# Designing a minibinder against a QdtA cupin domain protein

Target sequence: MTDSKSAMPSWARVITEADGLLGVSEFTDMPFVPQRFFWLSAIKGDAIRADHAHRTCHQMLICLAGSLTATITDIDRNVVEHTMSVGTTIHLAPQNWLELSAFSKDAVLGVLASEPYDQSEYITERSEFFGLAS

Starting binder sequence: SNLTITPDIEYYEEDEEEEDEEKREYLLIVDIQFDPINYDIDEIARESQEQIDEIAKGLNKKNRKRSYLALDFFLEVLAYLKRKQEEEQQ

Computed backbone of the complex, before any changes:
Amino acid sequence: MTDSKSAMPSWARVITEADGLLGVSEFTDMPFVPQRFFWLSAIKGDAIRADHAHRTCHQMLICLAGSLTATITDIDRNVVEHTMSVGTTIHLAPQNWLELSAFSKDAVLGVLASEPYDQSEYITERSEFFGLAS
Amino acid sequence: SNLTITPDIEYYEEDEEEEDEEKREYLLIVDIQFDPINYDIDEIARESQEQIDEIAKGLNKKNRKRSYLALDFFLEVLAYLKRKQEEEQQ
């Protein structure tokens, strides 16, 4: 059975150090081999980010500081909303629509990706995304 | 090894009229693409540090600290991948 919904992985554990620095102490099994890492910081609190899906790319979303909300919609229109705080990690499997919102002022979001940047595998129109179900 | 580090600052449109650059709000994105089979952690650390330092001339102290925090996290991920790779070769 292929799980089309993203779930919180157990492979990584994020620890806040006493001076506020982030430490990562433990991994078990990463669900993909990353080829790209990017992060976003200084995100405006009323901003909406992402607002797209990937055809093939796997991503791991990691809240490194502050808080934000990740809203994930699958091709069958099931919606799951995740409140992310420091250490929250989400594996975003392909063919899931992601919307990021409600950023705190200090939010830092890290993203590990299984593919290099390739705009051709992005889906930016919701009508095209939900068309995958048929 | 193919390593690409792309730092970028995106200013929000409603802040374009703010003349004090230290008060302007902006989105900071740093994007690192690397060869997962053949990479050098020390090279990635050095090159990324240099790019963050170059951008830091226009960043406030909090954003600079957050960039180093994100980089430190990524370097821990790379160390984990190296250890996993070495364990598989034993």

The target is a sugar 3,4-ketoisomerase QdtA cupin domain-containing protein from an Actinomycetota bacterium, and the binder has 90 residues. All structures and outcomes here come from computed predictions, not from measurements.

The binder's second strand pairs with the target's backbone from Gln35 to Ser41. Its second helix lies across a largely hydrophobic surface that includes target Phe27, Phe37, Trp39, Leu64 and Leu112, while a binder loop reaches target Lys44. Below, residues belong to the binder unless marked as the target's.

## The helix face and the paired strand

Introducing phenylalanine 74 to leucine is predicted to leave binding intact. In the second helix, Phe74 touches target Phe37 and Leu112, whereas leucine reaches only the former. A smaller hydrophobic side chain appears sufficient, but it offers no advantage, so Phe74 stays.

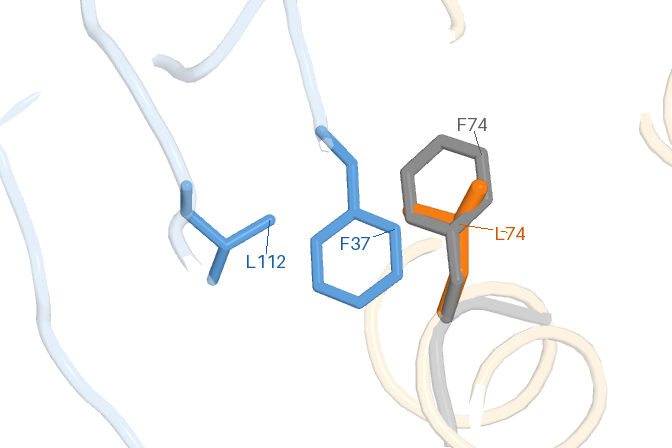
Phenylalanine 74 to leucine beside target Phe37 and Leu112, with the old side chain gray, the new one orange and target residues blue. Only one of the repeated predictions is pictured each time, with dashes for its possible hydrogen bonds; a bond that most other predictions lack is treated as absent in the text.

The binder with glutamate 25 to serine should bind about as avidly as the best design so far, according to the prediction. This loop glutamate only grazes target Lys44, and serine makes no lasting contact, so there is probably little to lose. The mutation is not kept.

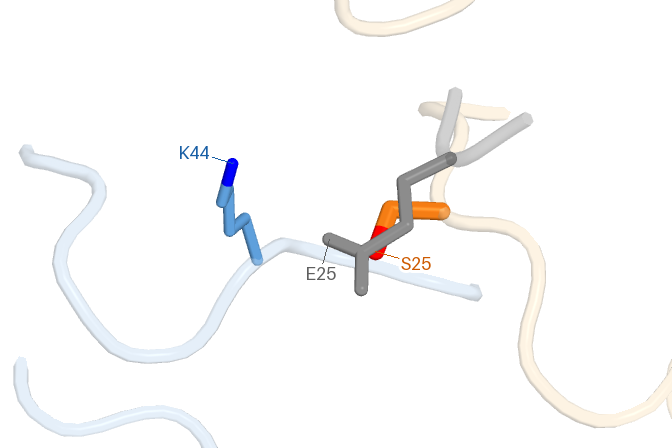
Glutamate 25 to serine, near target Lys44.

The predicted outcome of aspartate 31 to leucine is a gain in binding. This strand position gives up its salt bridge to target Arg36 but still rests against target Arg36 and Phe38. Leucine may suit the aromatic ring and the arginine's hydrocarbon stem. Contacts also shift elsewhere, including a new hydrogen bond from Tyr80 to the backbone of target Met30, so the benefit need not be local. Leu31 is carried forward.

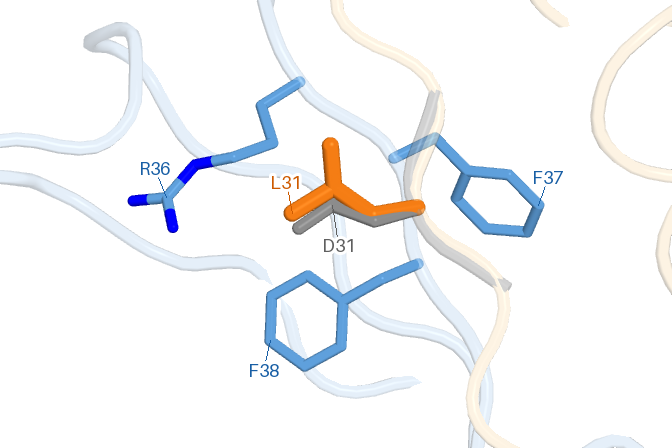
Aspartate 31 to leucine, with target Arg36, Phe37 and Phe38.

## The helix over the target's sheet

Introducing serine 67 to isoleucine, alanine 70 to tyrosine and lysine 84 to tyrosine is predicted to lower binding sharply. Beforehand, Ser67 brushes target Trp39, Ala70 sits against target Phe37 and Trp39, and Lys84 forms a salt bridge with target Asp29. The new design cannot be placed reliably on the target. Crowding beneath the helix and removal of the charge are both plausible causes, and the design is dropped.

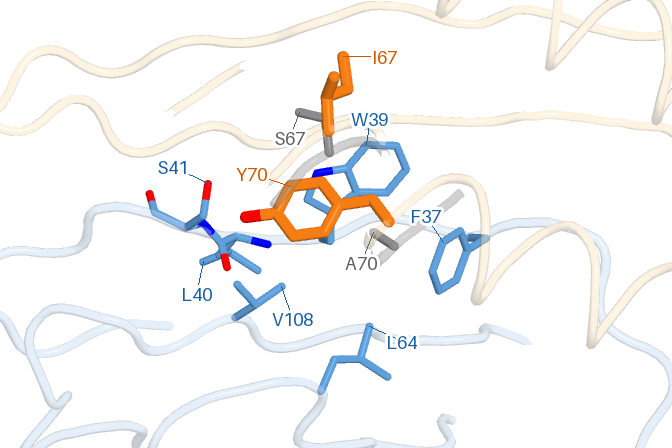
Alanine 70 to tyrosine and serine 67 to isoleucine, superimposed on the earlier design's pose near target Phe37 and Trp39.

With glutamate 10 to tyrosine, arginine 66 to methionine and valine 77 to tyrosine, the binder is expected to bind less avidly than the best design so far. Position 10 has no stable target contact in either form. Met66 stays against target Ser41 and Val108 but lacks arginine's hydrogen bond to the backbone of target Lys105. Tyr77 adds contact with target Pro34, while Tyr12 and Asn63 lose hydrogen bonds to the target. The polar losses may outweigh the added packing, and none of these mutations is kept.

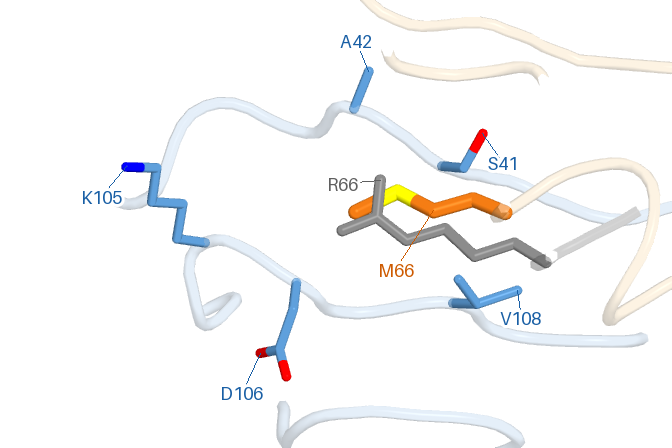
Arginine 66 to methionine, with target Ser41, Lys105, Asp106 and Val108.

The computed outcome of isoleucine 32 to valine, arginine 66 to valine and phenylalanine 73 to leucine is a large loss of binding. Ile32 pairs with the backbone of target Phe37, Arg66 bonds to that of target Lys105, and Phe73 covers a broad patch including target Phe37, Ile62 and Leu64. Shortening them all may leave the interface underfilled, but there is no trustworthy model of the new complex to check. The design is set aside.

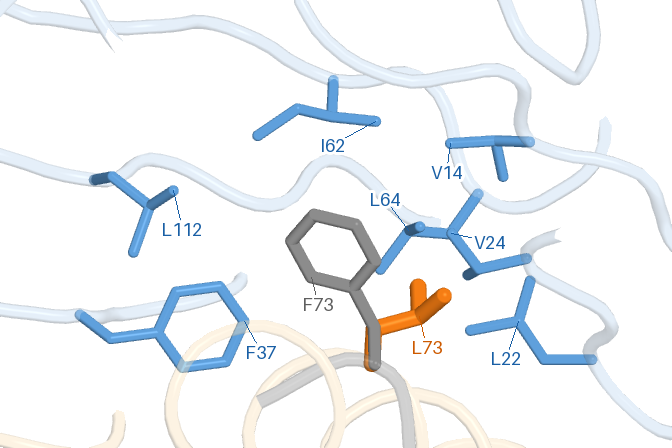
Phenylalanine 73 to leucine, overlaid on the earlier design's pose among target Phe37, Ile62, Leu64 and Leu112.

## The ends of the strand and the flank of the helix

Introducing leucine 31 to aspartate, glutamine 33 to valine and glutamate 76 to serine is predicted to raise binding. Asp31 restores the salt bridge to target Arg36. Val33 keeps contact with target Pro116 but gives up target Arg36 and a hydrogen bond to the backbone of target Tyr117. Ser76 withdraws from target Val24 and Phe27.

Valine favors strands, and removing a carboxylate from hydrophobic neighbors may help. Since leucine alone did better than aspartate at position 31, the gain probably involves one or both of the other mutations. All three are carried forward.

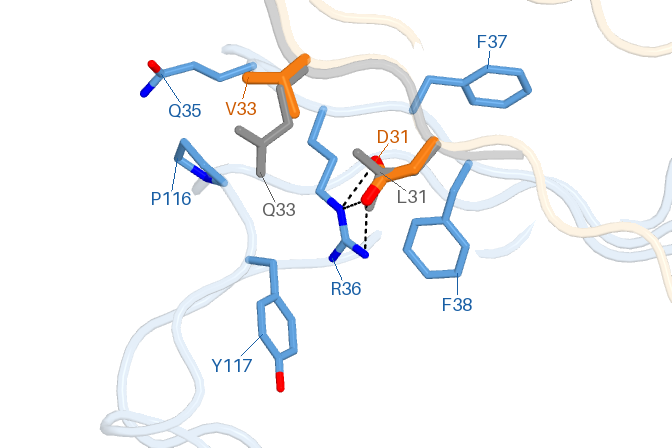
Leucine 31 to aspartate and glutamine 33 to valine, with target Arg36, Phe38, Pro116 and Tyr117.

The binder with tyrosine 26, leucine 28 and isoleucine 29 each mutated to phenylalanine is expected to bind far less avidly than the best design so far. Phe26 settles against target Ala42, but position 28 loses its backbone hydrogen bond to target Ser41, and position 29 leaves target Leu40. Tyr12 and Glu14 also release target Lys44. The rings may disturb strand pairing, and they are not retained.

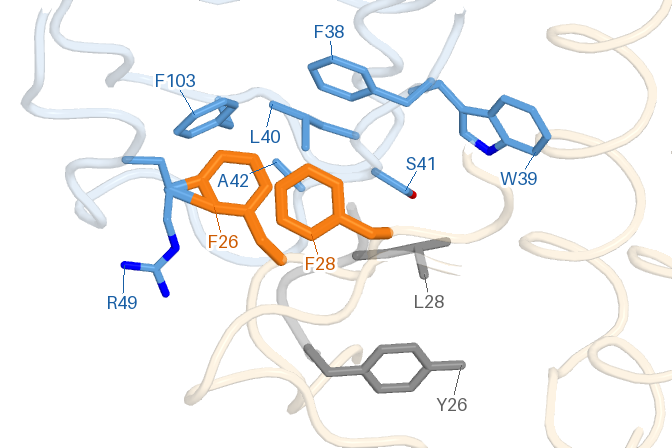
Tyrosine 26 and leucine 28 to phenylalanine near target Trp39, Leu40, Ser41 and Ala42, with the old binder superimposed on the new pose.

The modelled outcome of tyrosine 80 to tryptophan is no real change in binding. Either ring extends from the helix to target Phe27 and Met30, though tryptophan lacks the hydrogen bond to the latter's backbone. Aromatic packing may matter more here than that bond. Tyr80 remains.

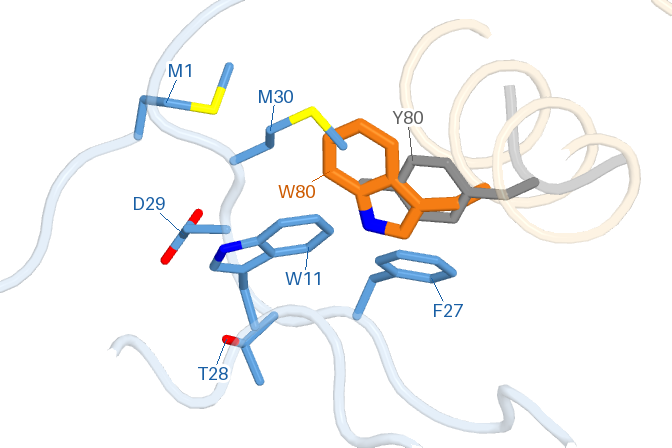
Tyrosine 80 to tryptophan, beside target Phe27 and Met30.

## Around target Phe37, Trp39 and Ser41

Introducing serine 48 to alanine, asparagine 63 to glutamine and serine 67 to threonine is predicted to raise binding. Their own contacts do not explain why: position 48, in the first helix, stays off the target, 63 still hydrogen bonds to target Ser41, and 67 still skims target Trp39. Elsewhere, Ile32 gains contact with target Trp39, Pro36 with target Val33, and Phe73 with target Ser25. Alanine and glutamine favor helices more than the residues they replace, which might help seat the binder. This becomes the best design so far.

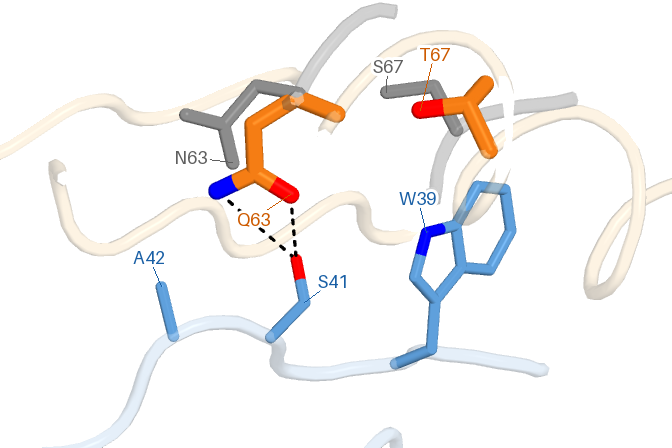
Asparagine 63 to glutamine and serine 67 to threonine, with target Trp39, Ser41 and Ala42.

With valine 30 to isoleucine, phenylalanine 74 to tryptophan and valine 77 to isoleucine, the binder is predicted to bind much less avidly. The larger side chains reach no new partners, and position 30 loses its backbone hydrogen bond to target Trp39. Ile52 also loses contact with that tryptophan. The combined bulk may push the strand out of place, and the design is discarded.

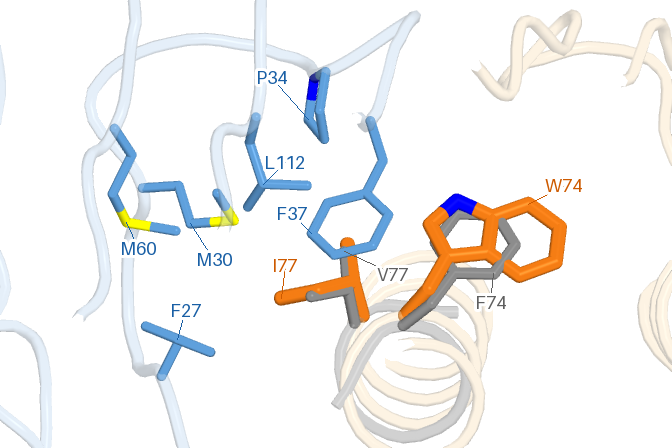
Valine 77 to isoleucine and phenylalanine 74 to tryptophan, with target Phe27, Phe37 and Leu112.

The predicted outcome of glutamine 63 to tryptophan is a loss of binding. The ring lies against target Ser41 and Ala42, but glutamine's hydrogen bond to that serine disappears, as does Arg66's contact with it. Both asparagine and glutamine make the bond, suggesting that this helix position suits an amide. Gln63 stays.

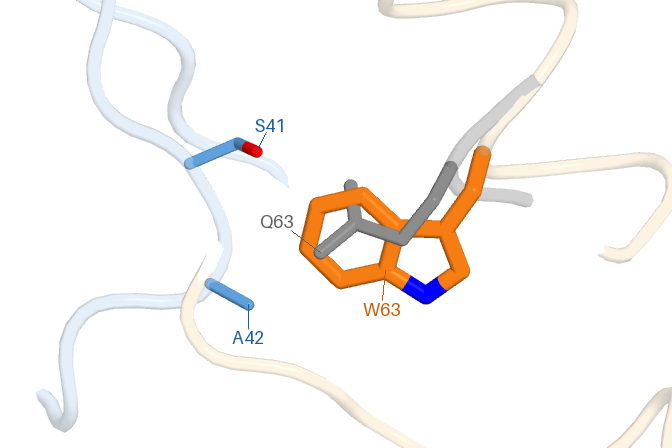
Glutamine 63 to tryptophan, beside target Ser41 and Ala42.

## Along the strand

Introducing valine 33 to glutamate is expected to leave binding essentially unchanged. Glutamate keeps target Pro116 and recovers the earlier glutamine's contacts with target Arg36 and the backbone of target Tyr117. The cost of taking a charged group out of water may offset these additions. Val33 is retained.

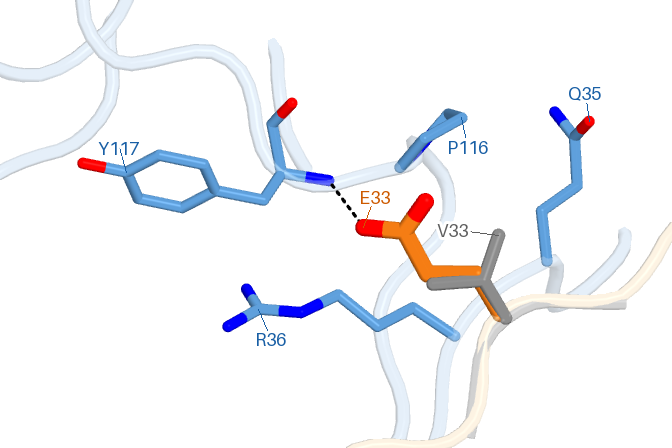
Valine 33 to glutamate, with target Arg36, Pro116 and Tyr117.

The binder with isoleucine 32 to tryptophan is predicted to bind less avidly than the best design so far. Both residues pair with the backbone of target Phe37 and touch target Phe37 and Trp39. Farther away, Tyr12 loses its hold on target Ala42 and Lys44, and Glu14 loses its salt bridge to that lysine. Accommodating the large ring may shift the binder enough to loosen this loop, and Ile32 stays.

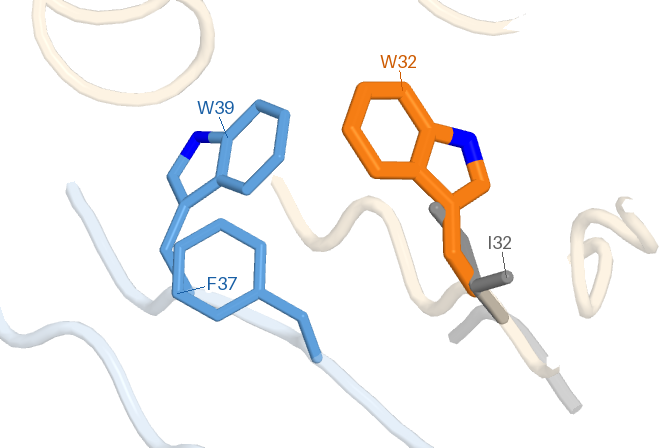
Isoleucine 32 to tryptophan, beside target Phe37 and Trp39.

The computed outcome of glutamate 25 to glutamine, valine 30 to threonine and isoleucine 32 to phenylalanine is a loss of binding. Position 25 still only grazes target Ala42, and Phe32 keeps isoleucine's contacts. Thr30 touches target Trp39 but lacks the backbone bond to it, and the Tyr12 hydrogen bond and Glu14 salt bridge again disappear. This fits a penalty for rings at position 32, although the more polar Thr30 could also be responsible. The design is not kept.

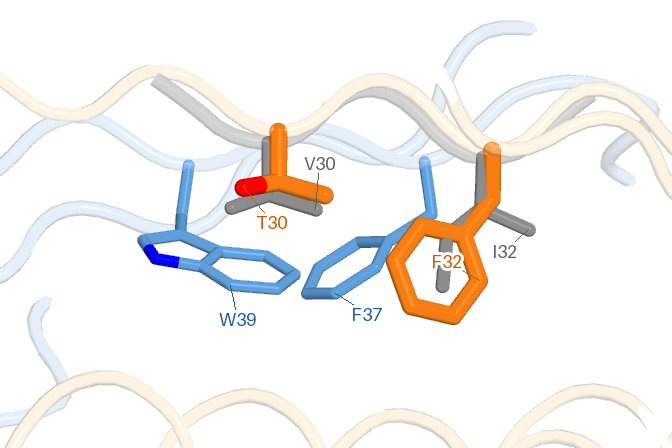
Isoleucine 32 to phenylalanine and valine 30 to threonine, with target Phe37 and Trp39.

## The loop and the patch around target Leu64

Introducing tyrosine 12 to valine, leucine 28 to asparagine and leucine 69 to aspartate is predicted to lower binding greatly. Asn28 preserves the backbone bond to target Ser41. However, Val12 no longer reaches target Ala42 or Lys44, and Asp69 abandons target Leu22 and Leu64, hydrophobic partners poorly suited to a charge. Either loss could matter, and all three mutations are dropped.

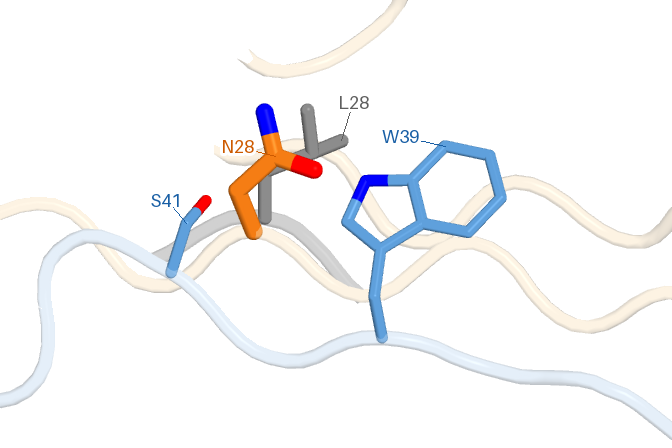
Leucine 28 to asparagine, near target Trp39 and Ser41.

The binder with alanine 70 to leucine is expected to bind far less avidly than the best design so far. Alanine rests on target Trp39, and leucine additionally reaches target Leu64 and Val108. Meanwhile Leu27, Ile32 and Pro36 lose contacts with the target. Leucine probably acts as a wedge beneath the helix, gaining neighbors at the expense of the wider fit. Ala70 stays.

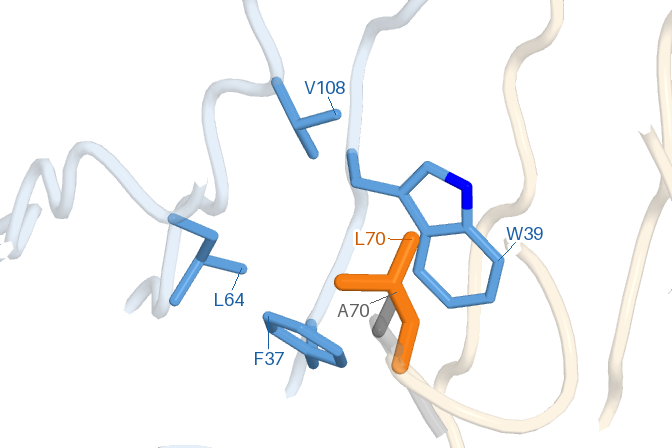
Alanine 70 to leucine, among target Phe37, Trp39, Leu64 and Val108.

## The whole interface

The best design overall combines glutamine 33 to valine, serine 48 to alanine, asparagine 63 to glutamine, serine 67 to threonine and glutamate 76 to serine, with position 31 back at aspartate. It is predicted to bind far better than the starting design, and its interface is modelled with confidence.

Final binder sequence: SNLTITPDIEYYEEDEEEEDEEKREYLLIVDIVFDPINYDIDEIAREAQEQIDEIAKGLNKKQRKRTYLALDFFLSVLAYLKRKQEEEQQ

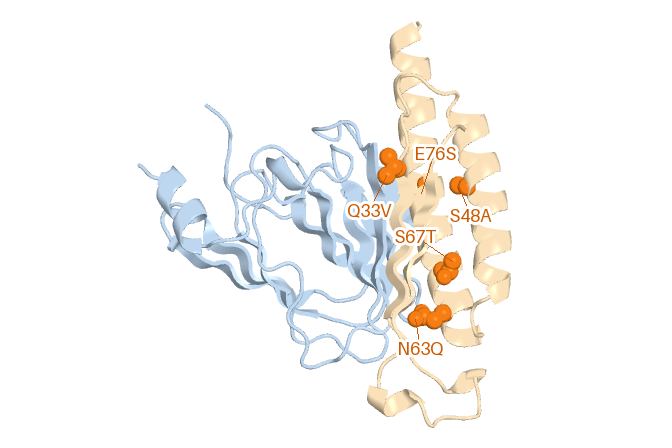
The final complex, with the target pale blue, the binder pale orange and side chains that differ from the start as orange spheres.

The predictions favor a binder whose backbone at positions 28, 30, 32 and 34 pairs with target Ser41, Trp39, Phe37 and Gln35. Moderately sized aliphatic residues such as Leu28, Val30 and Ile32 suit this strand. There is more freedom at position 31, which accepts aspartate although leucine does better in isolation, and at 33, where valine and glutamate fare alike.

On the helix, the favored designs keep a small Ala70 against target Trp39, with hydrophobic Leu69, Phe73 and Val77 covering the sheet nearby. Position 74 takes phenylalanine or leucine, and 80 takes tyrosine or tryptophan. Around the edge, they keep an amide at 63 for target Ser41, Arg66 beside it, Tyr12 and Glu14 at target Lys44, and Lys84 at target Asp29, though several of these are never tested alone.

The predictions argue against bulk at position 70, rings at 32 and tryptophan at 63, and more tentatively against a charge at 69 or a cluster of rings at the start of the strand. Above all, they favor side chains that fit without disturbing the strand pairing or the loop's hold on the target.